Engineer: The target is the PTS system fructose-specific EIIA component from Bacillus subtilis.

Target sequence: MISVIISGHGDFPIALKESSGMIFGEENNLIAVPFFKGEGIQTLQEKYHQALKDIPEEHEVLFLVDIFGGTPYNAAASFIAEDQRMDMAAGVNLPILLEVLSLREHLALKDLLNNLKAMSQQSFQVCSEHLEKVKTANQDTREDEL

Starting antibody Fv, numbered sequentially along each chain: VH: QVQLQESGPGLVKPSETLSLTCTVSGFFGYPFSVHWVRQAPGKGLEWLGVIYGGVYTGYNTPFTSRLTISVDTSKNQFSLKLSSVTAADTAVYYCARDHKDVADHWGQGTLVTVSS VL: EIVLTQSPDFQSVTPKEKVTITCRASQSVGTSLHWYQQKPDQSPKLLIKHASQSMSGIPSRFSGSGSGTDFTLTINSLEAEDAATYYCQQTRKLPFTFGQGTKLEIK

Backbone model:
């Protein structure tokens, strides 16, 4: 079982958790830990420590953070360096979080992270490119019929 | 309102590839996530596999070498391909919307007969 | 692979009676067990998810209970339209599996 800590600047992790709740409903073992203006890395590390106290030691832990190399990332990296049951992905968005919630009961953390790399590529789409694919697909269907 | 509709050839020759599509209309909660299930005539339900978020695929053990589940997001269309079919693969094939591992909305099903 | 065994395989029942269908898992599935109804020539319909959570629009006569390995679907006052085959499904562990089904007929 994988417990999830979402972190990031301001209300980002709270809002992302709430948005996932609209789609999947309330989830256990999903903790939002915000990093607010005026806080330092030590304050955030204390917040992470408090969140981790409520997580069973048999659970793996996944940190999902907003920005690679930012303070939420750097604060969590020290925990991961000391504990093999933990890992982290940066650049989280709602599709990535939903994929985690779909798969965390079925995959070990390492396999989940490998899947999230593919998900990050799929989750970013440009509308005009998608519309062009739809147009080309419809033309190919008609050509096959002729 | 979510609707799913399976389609494909009703007859497939032995040793060939069974190929089905599932077209989805209406808004999904978590898009691009469906289960495939089949039912041989007079038999029970058999889970074939799942696709989550258009990316992760999981297959039932007997089918791991023959089954491919995919999605074409440009057509909003899921595909099932089952290679090297035999008469034992004759069944009604269903696609169903995933919601937190559960198939909560089902297509009407399509019968595929494997026969010479 | 988690094997689900339903009991009974078949039951002929009188309207208004209470019907109990059981599902036993070969290993614990927690509460990740779901019940489907399939009427003749129709697609399956989800009745109960996560052992006991009834789907919207399902008659209140249907209820589910259990956790771990032993689960029950109860129809408190059978109606004629409840004649169907009922399946349990586990989603605790891939591959997901169905029980063999329980067919209910009206006497």
């Amino acid at each position: 079982m994988i417990s999830v800590i979402i972190s990031g600047h301001g209300d980002f992790p709270i809002a992302l958790k709430e948005s996932s709740g609209m789609i999947f409903g309330e989830e256990n073992n999903l903790i939002a830990v915000p990093f607010f203006k005026g806080e330092g890395i030590q304050t955030l590390q204390e917040k992470y420590h408090q969140a981790l106290k409520d997580i069973p030691e048999e659970h793996e832990v996944l940190f999902l953070v907003d920005i690679f190399g930012g303070t939420p990332y750097n604060a969590a990296a020290s925990f991961i360096a000391e504990d093999q049951r933990m890992d982290m992905a940066a650049g989280v968005n709602l599709p990535i979080l939903l994929e985690v919630l779909s798969l965390r009961e079925h995959l070990a953390l390492k396999d989940l992270l490998n899947n999230l790399k593919a998900m990050s590529q799929q989750s970013f789409q440009v509308c005009s490119e998608h519309l062009e694919k739809v147009k080309t697909a419809n033309q190919d269907t008609r050509e096959d019929e002729l | 309102q979510v609707q799913l509709q399976e389609s494909g050839p009703g007859l497939v020759k032995p040793s060939e590839t069974l190929s089905l599509t599932c077209t989805v209309s209406g808004f999904f909660g978590y898009p691009f996530s469906v289960h495939w299930v089949r039912q041989a005539p007079g038999k029970g339900l058999e889970w074939l596999g799942v696709i989550y978020g258009g990316v992760y695929t999981g297959y039932n053990t007997p089918f791991t070498s023959r089954l491919t589940i995919s999605v074409d997001t440009s057509k909003n269309q899921f595909s099932l391909k089952l290679s090297s079919v035999t008469a034992a693969d004759t069944a009604v094939y269903y696609c169903a919307r995933d919601h937190k591992d559960v198939a909560d909305h089902w297509g009407q099903g399509t019968l595929v007969t494997v026969s010479s | 692979e988690i094997v689900l065994t339903q009991s009974p395989d078949f039951q002929s029942v009188t309207p208004k009676e209470k019907v109990t269908i059981t599902c036993r898992a070969s290993q614990s599935v927690g509460t990740s067990l779901h019940w489907y109804q399939q009427k003749p020539d129709q697609s399956p319909k989800l009745l109960i998810k996560h052992a006991s959570q009834s789907m919207s629009g399902i008659p209140s006569r249907f209820s589910g209970s259990g956790s771990g390995t032993d689960f029950t679907l109860t129809i408190n006052s059978l109606e004629a339209e409840d004649a169907a085959t009922y399946y349990c499904q586990q989603t605790r562990k891939l591959p997901f599996t169905f029980g063999q089904g329980t067919k209910l007929e009206i006497k």

Analyst: All structures and binding effects here are computational predictions, not experimental measurements.

Engineer: Could VH Pro31→Gly with VL Leu94→Phe give the binder a tighter hold? The proline has no lasting contact, and the leucine rests against target His106.

Analyst: Yes, a tighter hold is predicted, and this variant becomes the parent. VH Gly31 grazes target Phe24, Leu98, Glu99 and Ser102, while VL Phe94 stays against target His106. Glycine may relax the loop, and an aromatic ring may suit histidine, but neither mutation can be credited alone.

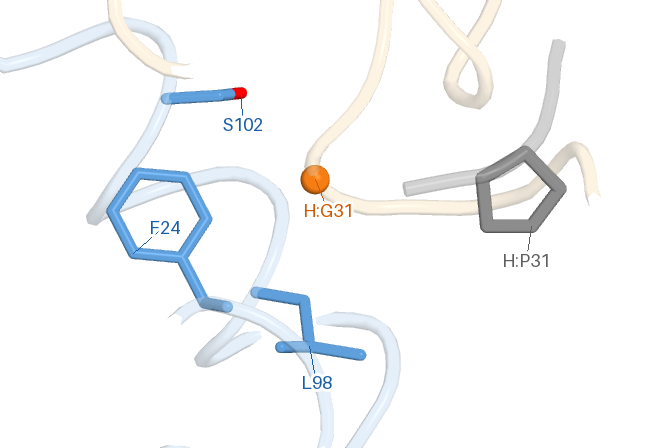
VH Pro31→Gly near target Phe24, Leu98 and Ser102, with the old binder overlaid on the new pose, the old residue gray, the new orange and the target blue. Each close-up shows one of several predicted models, with close polar atoms joined by dashes; only those that persist from model to model count as bonds in the text.

Engineer: Tighter or looser binding after VH Val55→Gly? This CDR-H2 valine only brushes target Glu99 and Gln122.

Analyst: Tighter, by prediction, so the mutation is kept. Glycine brushes the same residues, and the VL Arg92 backbone gains a hydrogen bond to target His106. A more flexible loop may let the antibody settle better.

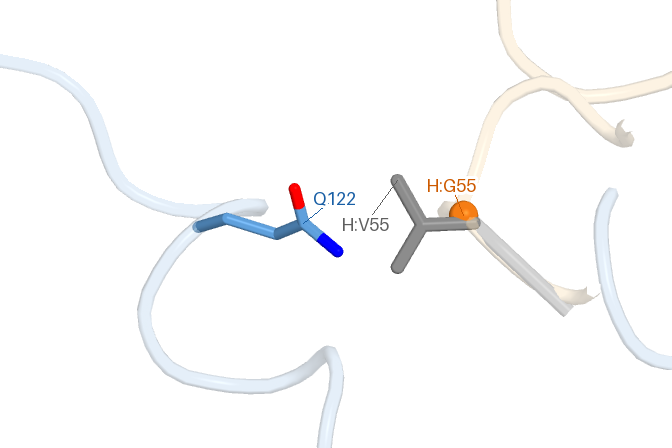
VH Val55→Gly beside target Gln122.

Engineer: Could VH Asp101→Leu cost the binder some grip? This CDR-H3 aspartate packs against and hydrogen-bonds to target His106, close to the like charge of target Glu105.

Analyst: Yes, the modelled grip loosens, and the parent stays. Leucine packs against both residues without the hydrogen bond, and VH Lys100 loses its salt bridge to target Glu27. A hydrocarbon side chain may suit this polar patch poorly.

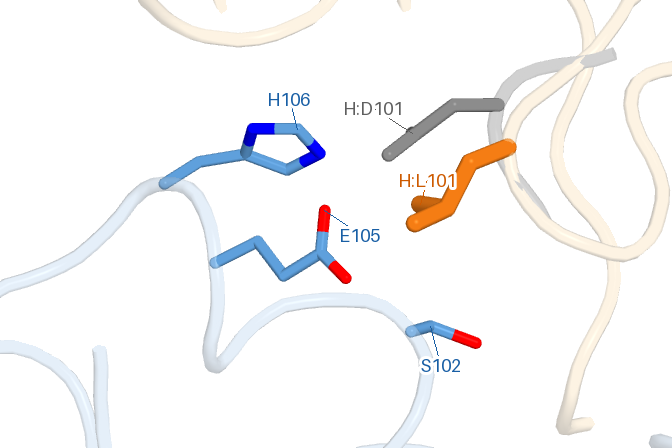
VH Asp101→Leu with target Ser102, Glu105 and His106.

Engineer: Would the VH His99→Asp variant hurt the grip? This CDR-H3 histidine lies against target Phe24 and hydrogen-bonds to its backbone.

Analyst: Yes, it is predicted to weaken binding, so histidine stays. Aspartate makes no stable contact, although VH Lys100 picks up a bond to that backbone. A short, charged side chain is probably a poor partner for the phenyl ring.

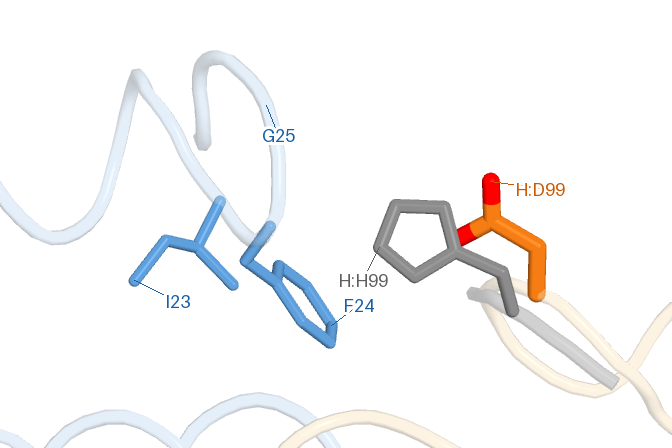
VH His99→Asp with target Ile23, Phe24 and Gly25.

Engineer: Could VH Asp101→Asn tighten the hold? It removes the charge near target Glu105 from the residue bonded to target His106.

Analyst: No, the computed hold stays similar, and the parent is unchanged. Asparagine only skims target Phe24, Leu101, Ser102, Glu105 and His106. VL Ser32 gains a hydrogen bond to target Glu105, while VH Lys100 loses its salt bridge and VH His99 its packing, so gains and losses may cancel.

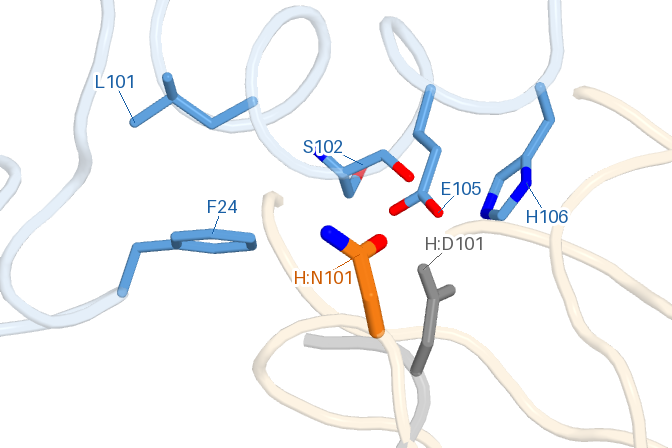
VH Asp101→Asn among target Phe24, Leu101, Ser102, Glu105 and His106.

Engineer: Tighter or looser after VH Gly31→Thr? This CDR-H1 glycine lightly touches target Phe24, Leu98, Glu99 and Ser102.

Analyst: Looser in the prediction, so glycine stays. Threonine grazes only target Phe24, and the pose shifts. VH Tyr30 trades target Pro95 and Met119 for Ile23 and Phe24, and VH Tyr52 stops packing against target Ser102. The added bulk may force a rearrangement that suits these tyrosines less well.

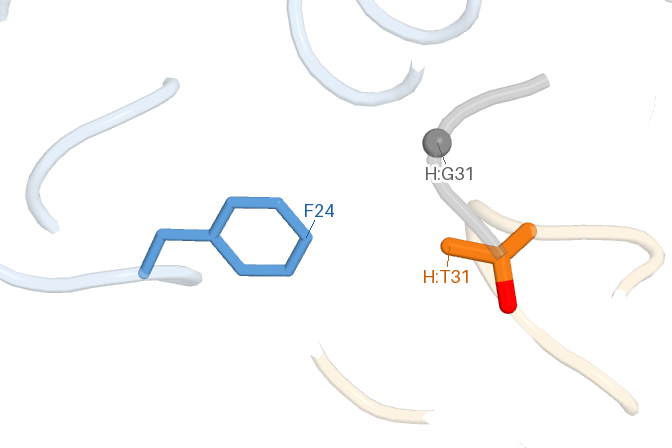
VH Gly31→Thr near target Phe24, with the old binder overlaid on the new pose.

Engineer: Could VH Tyr30→Leu with VH Gly31→Ile cost some grip? Beside the glycine's light contacts, the tyrosine packs against target Pro95, Leu98, Met119 and Ser123 and bonds to the target's Gln122 backbone.

Analyst: No, the predicted grip stays about as before, and the parent stands. Neither new residue holds a contact, but the pose shifts: VH Phe32 takes over target Pro95 and Met119, and VH Phe28 reaches target His130. These neighbouring rings may compensate for the tyrosine.

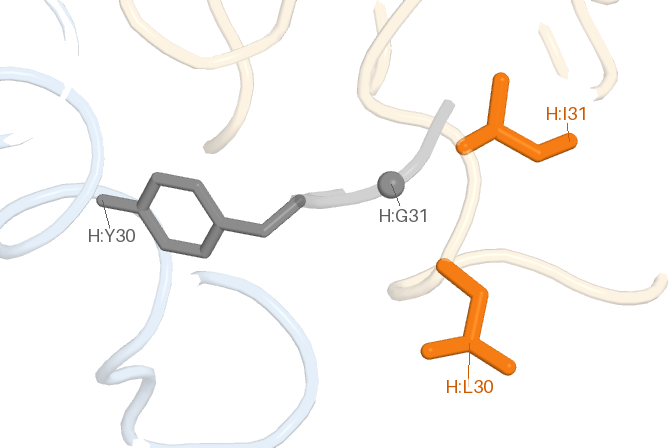
VH Tyr30→Leu and VH Gly31→Ile, with the old binder overlaid on the new pose.

Engineer: Would VH Tyr52→Lys hurt the grip? This CDR-H2 ring sits against target Ser102 and Leu103.

Analyst: Yes, weaker binding is expected, so tyrosine stays. Lysine hydrogen-bonds to target Ser102 and still meets Leu103, but the pose shifts and VH Tyr30 leaves target Pro95 and Met119. A flexible, charged chain probably seats against this helix less well than a ring.

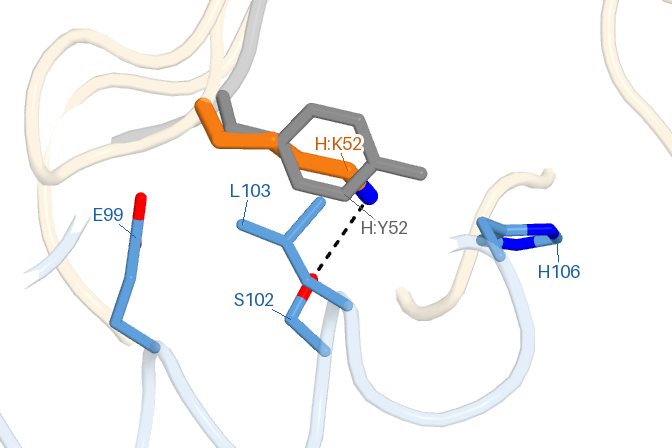
VH Tyr52→Lys with target Glu99, Ser102, Leu103 and His106.

Engineer: Could VH His99→Val give a tighter hold? The histidine has both packing and a hydrogen bond with target Phe24.

Analyst: No, the modelled hold stays similar, and the parent is retained. Valine loses the bond but keeps the packing, while the VH Gly31 backbone gains a bond to target Glu99. Set beside the aspartate result, this suggests that packing matters more here than the hydrogen bond.

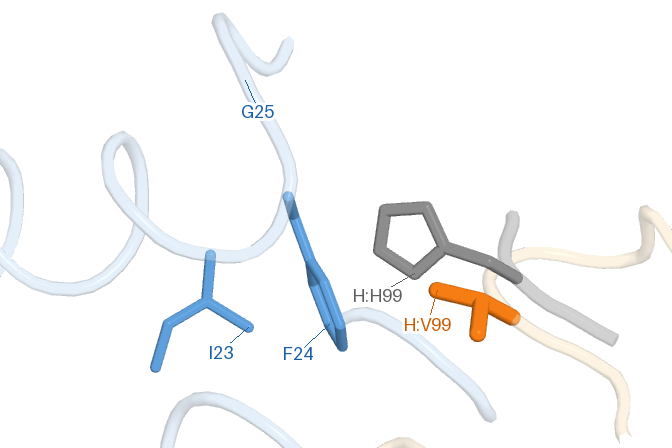
VH His99→Val with target Ile23, Phe24 and Gly25.

Engineer: Tighter or looser after VH Gly53→Phe? This CDR-H2 glycine just brushes target Glu99.

Analyst: Tighter, as computed, and this becomes the parent. Phenylalanine also just brushes target Glu99, and the VL Arg92 backbone loses its bond to target His106. The contacts do not explain the gain.

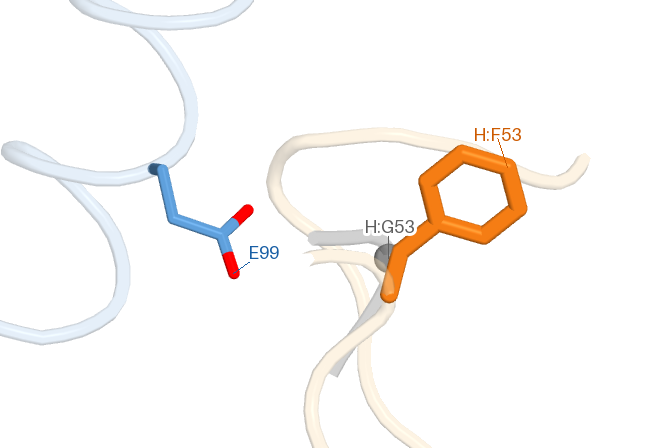
VH Gly53→Phe beside target Glu99.

Engineer: Could VH Asp101→Asn cost this parent some grip? The aspartate still bonds to and packs against target His106, near Glu105.

Analyst: Yes, the predicted grip loosens, so aspartate stays. Asparagine hydrogen-bonds to both target residues and keeps the packing, which leaves the loss unexplained. A mutation that is neutral in one parent can be unfavorable in another.

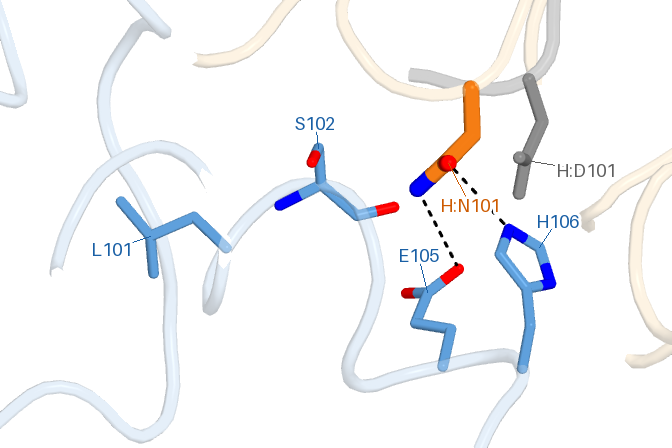
VH Asp101→Asn with target Leu101, Ser102, Glu105 and His106.

Engineer: Would VH Val102→Ala with VL Arg92→Lys hurt the grip? The CDR-H3 valine has no lasting contact, and the CDR-L3 arginine grazes target His106.

Analyst: No, binding is expected to hold steady, and neither is kept. Alanine stays clear, and lysine skims target Glu105 and His106. Both side chains seem peripheral.

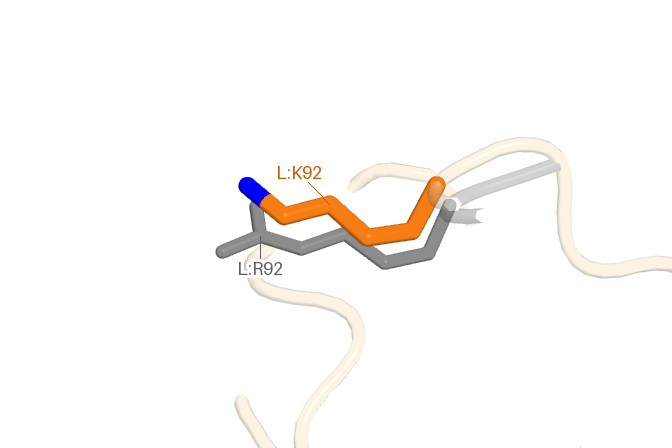
A close-up of VL Arg92→Lys.

Engineer: Could VH Val34→Tyr tighten the hold? This CDR-H1 valine has no stable contact with the target.

Analyst: Yes, a tighter hold is predicted, making this the parent. The new tyrosine has no stable contact either, and VH Tyr30 loses its bond to target Gln122 and its packing against Ser123. An indirect effect on loop support is possible, but the contacts offer no explanation.

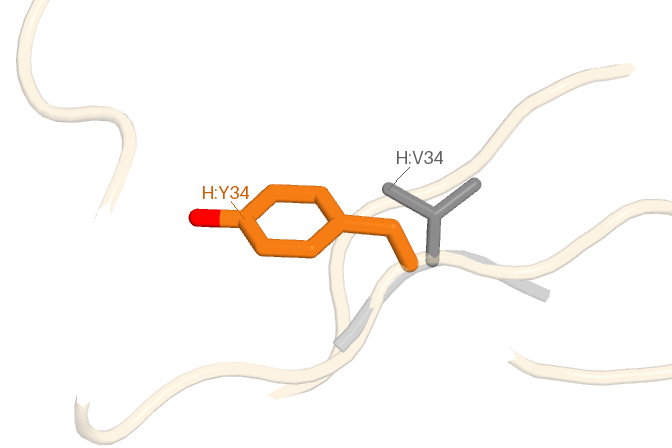
A close-up of VH Val34→Tyr.

Engineer: Tighter or looser after VH Tyr52→Ile with VL Phe94→Ser? The tyrosine lies against target Ser102 and Leu103, the phenylalanine against target His106.

Analyst: Far looser, by prediction, so the parent stays. Isoleucine keeps both contacts, serine loses target His106, and the VH Phe53 backbone loses a bond to target Gln122. Removing two rings probably thins the packing, though their shares of the loss cannot be separated.

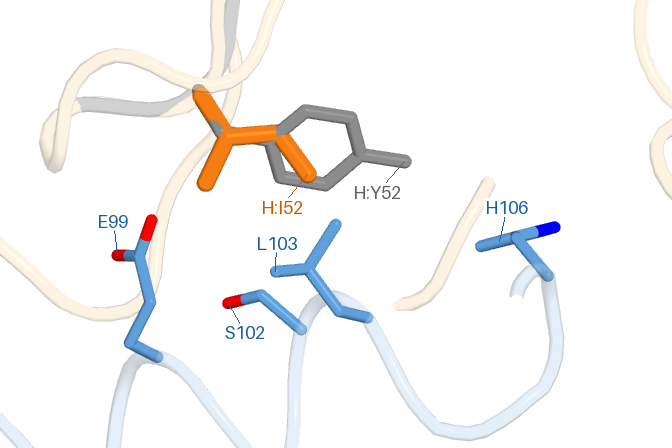
VH Tyr52→Ile with target Glu99, Ser102, Leu103 and His106.

Engineer: Could VH Tyr56→Phe cost some grip? This CDR-H2 tyrosine covers target Leu103, Leu107 and Asn115.

Analyst: No, the computed grip stays much as before, and the parent stands. Phenylalanine keeps both leucines and loses target Asn115, suggesting that the ring matters more than the hydroxyl.

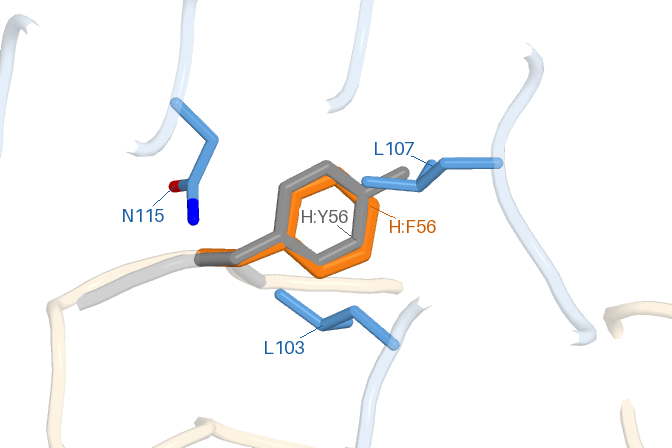
VH Tyr56→Phe with target Leu103, Leu107 and Asn115.

Engineer: Would VH Tyr52→Phe hurt the grip? It takes the hydroxyl off the ring that meets target Ser102 and Leu103.

Analyst: No, predicted binding holds steady, with no change of parent. Phenylalanine keeps both contacts, so this hydroxyl also looks dispensable.

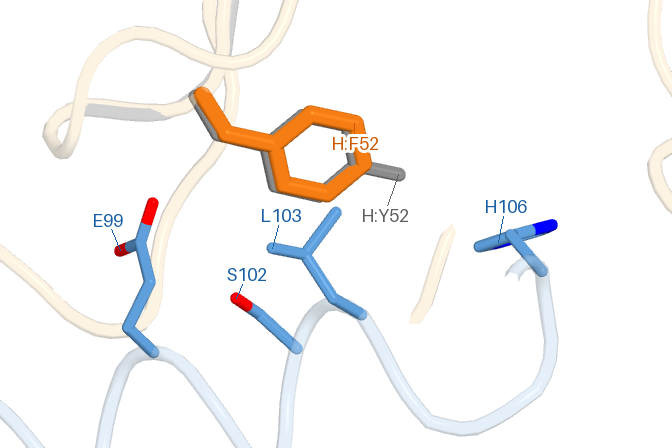
VH Tyr52→Phe with target Glu99, Ser102, Leu103 and His106.

Engineer: Could VH Tyr52→Arg give a tighter hold than that ring against target Ser102 and Leu103?

Analyst: No, the modelled hold is far looser, and tyrosine stays. Arginine forms a salt bridge with target Glu99, bonds to Ser102 and packs against Leu103. However, VH Phe27 loses target Ile23, VH Tyr30 loses target Leu98, and VH Phe53 loses its backbone bond to target Gln122. As with lysine, new polar contacts seem unable to replace the ring's fit.

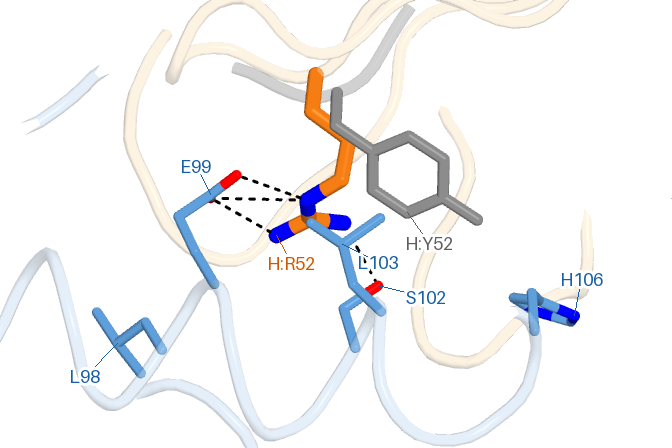
VH Tyr52→Arg with target Leu98, Glu99, Ser102, Leu103 and His106.

Engineer: Which variant ranks best overall?

Analyst: The one carrying VH Pro31→Gly, Val34→Tyr, Gly53→Phe and Val55→Gly, plus VL Leu94→Phe. It is predicted to bind far better than the start, with a confidently modelled interface.

Its sequence: VH: QVQLQESGPGLVKPSETLSLTCTVSGFFGYGFSYHWVRQAPGKGLEWLGVIYFGGYTGYNTPFTSRLTISVDTSKNQFSLKLSSVTAADTAVYYCARDHKDVADHWGQGTLVTVSS VL: EIVLTQSPDFQSVTPKEKVTITCRASQSVGTSLHWYQQKPDQSPKLLIKHASQSMSGIPSRFSGSGSGTDFTLTINSLEAEDAATYYCQQTRKFPFTFGQGTKLEIK

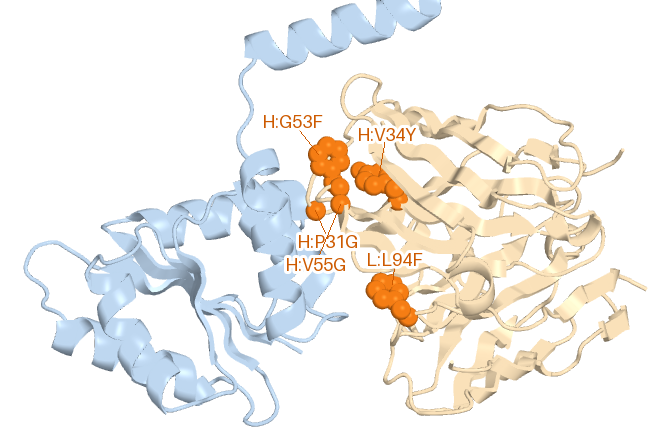
The final complex, with the target pale blue, the binder pale orange and side chains that differ from the start as orange spheres.

Engineer: What does this target want from a binder?

Analyst: The predictions favor aromatic rings on and beside its helices: VH Tyr52 against target Ser102 and Leu103, and VH Tyr56 against target Leu103 and Leu107. Phenylalanine serves about as well at either position. VH Tyr30 covers target Pro95, Leu98 and Met119, though a neighbouring ring may partly stand in, and VL Phe94 and Phe96 meet target His106.

In CDR-H3, they favor histidine or valine at VH 99 against target Phe24, and aspartate at VH 101 bonded to target His106, despite the nearby like charge. Between them, VH Lys100 pairs with target Glu27. They also favor glycine at VH 31 and 55, phenylalanine at VH 53 and tyrosine at VH 34, all with little or no direct contact.

They disfavor lysine or arginine at VH 52, aspartate at VH 99, threonine at VH 31, and leucine or, depending on the parent, asparagine at VH 101. They also strongly disfavor removing the rings at VH 52 and VL 94 together.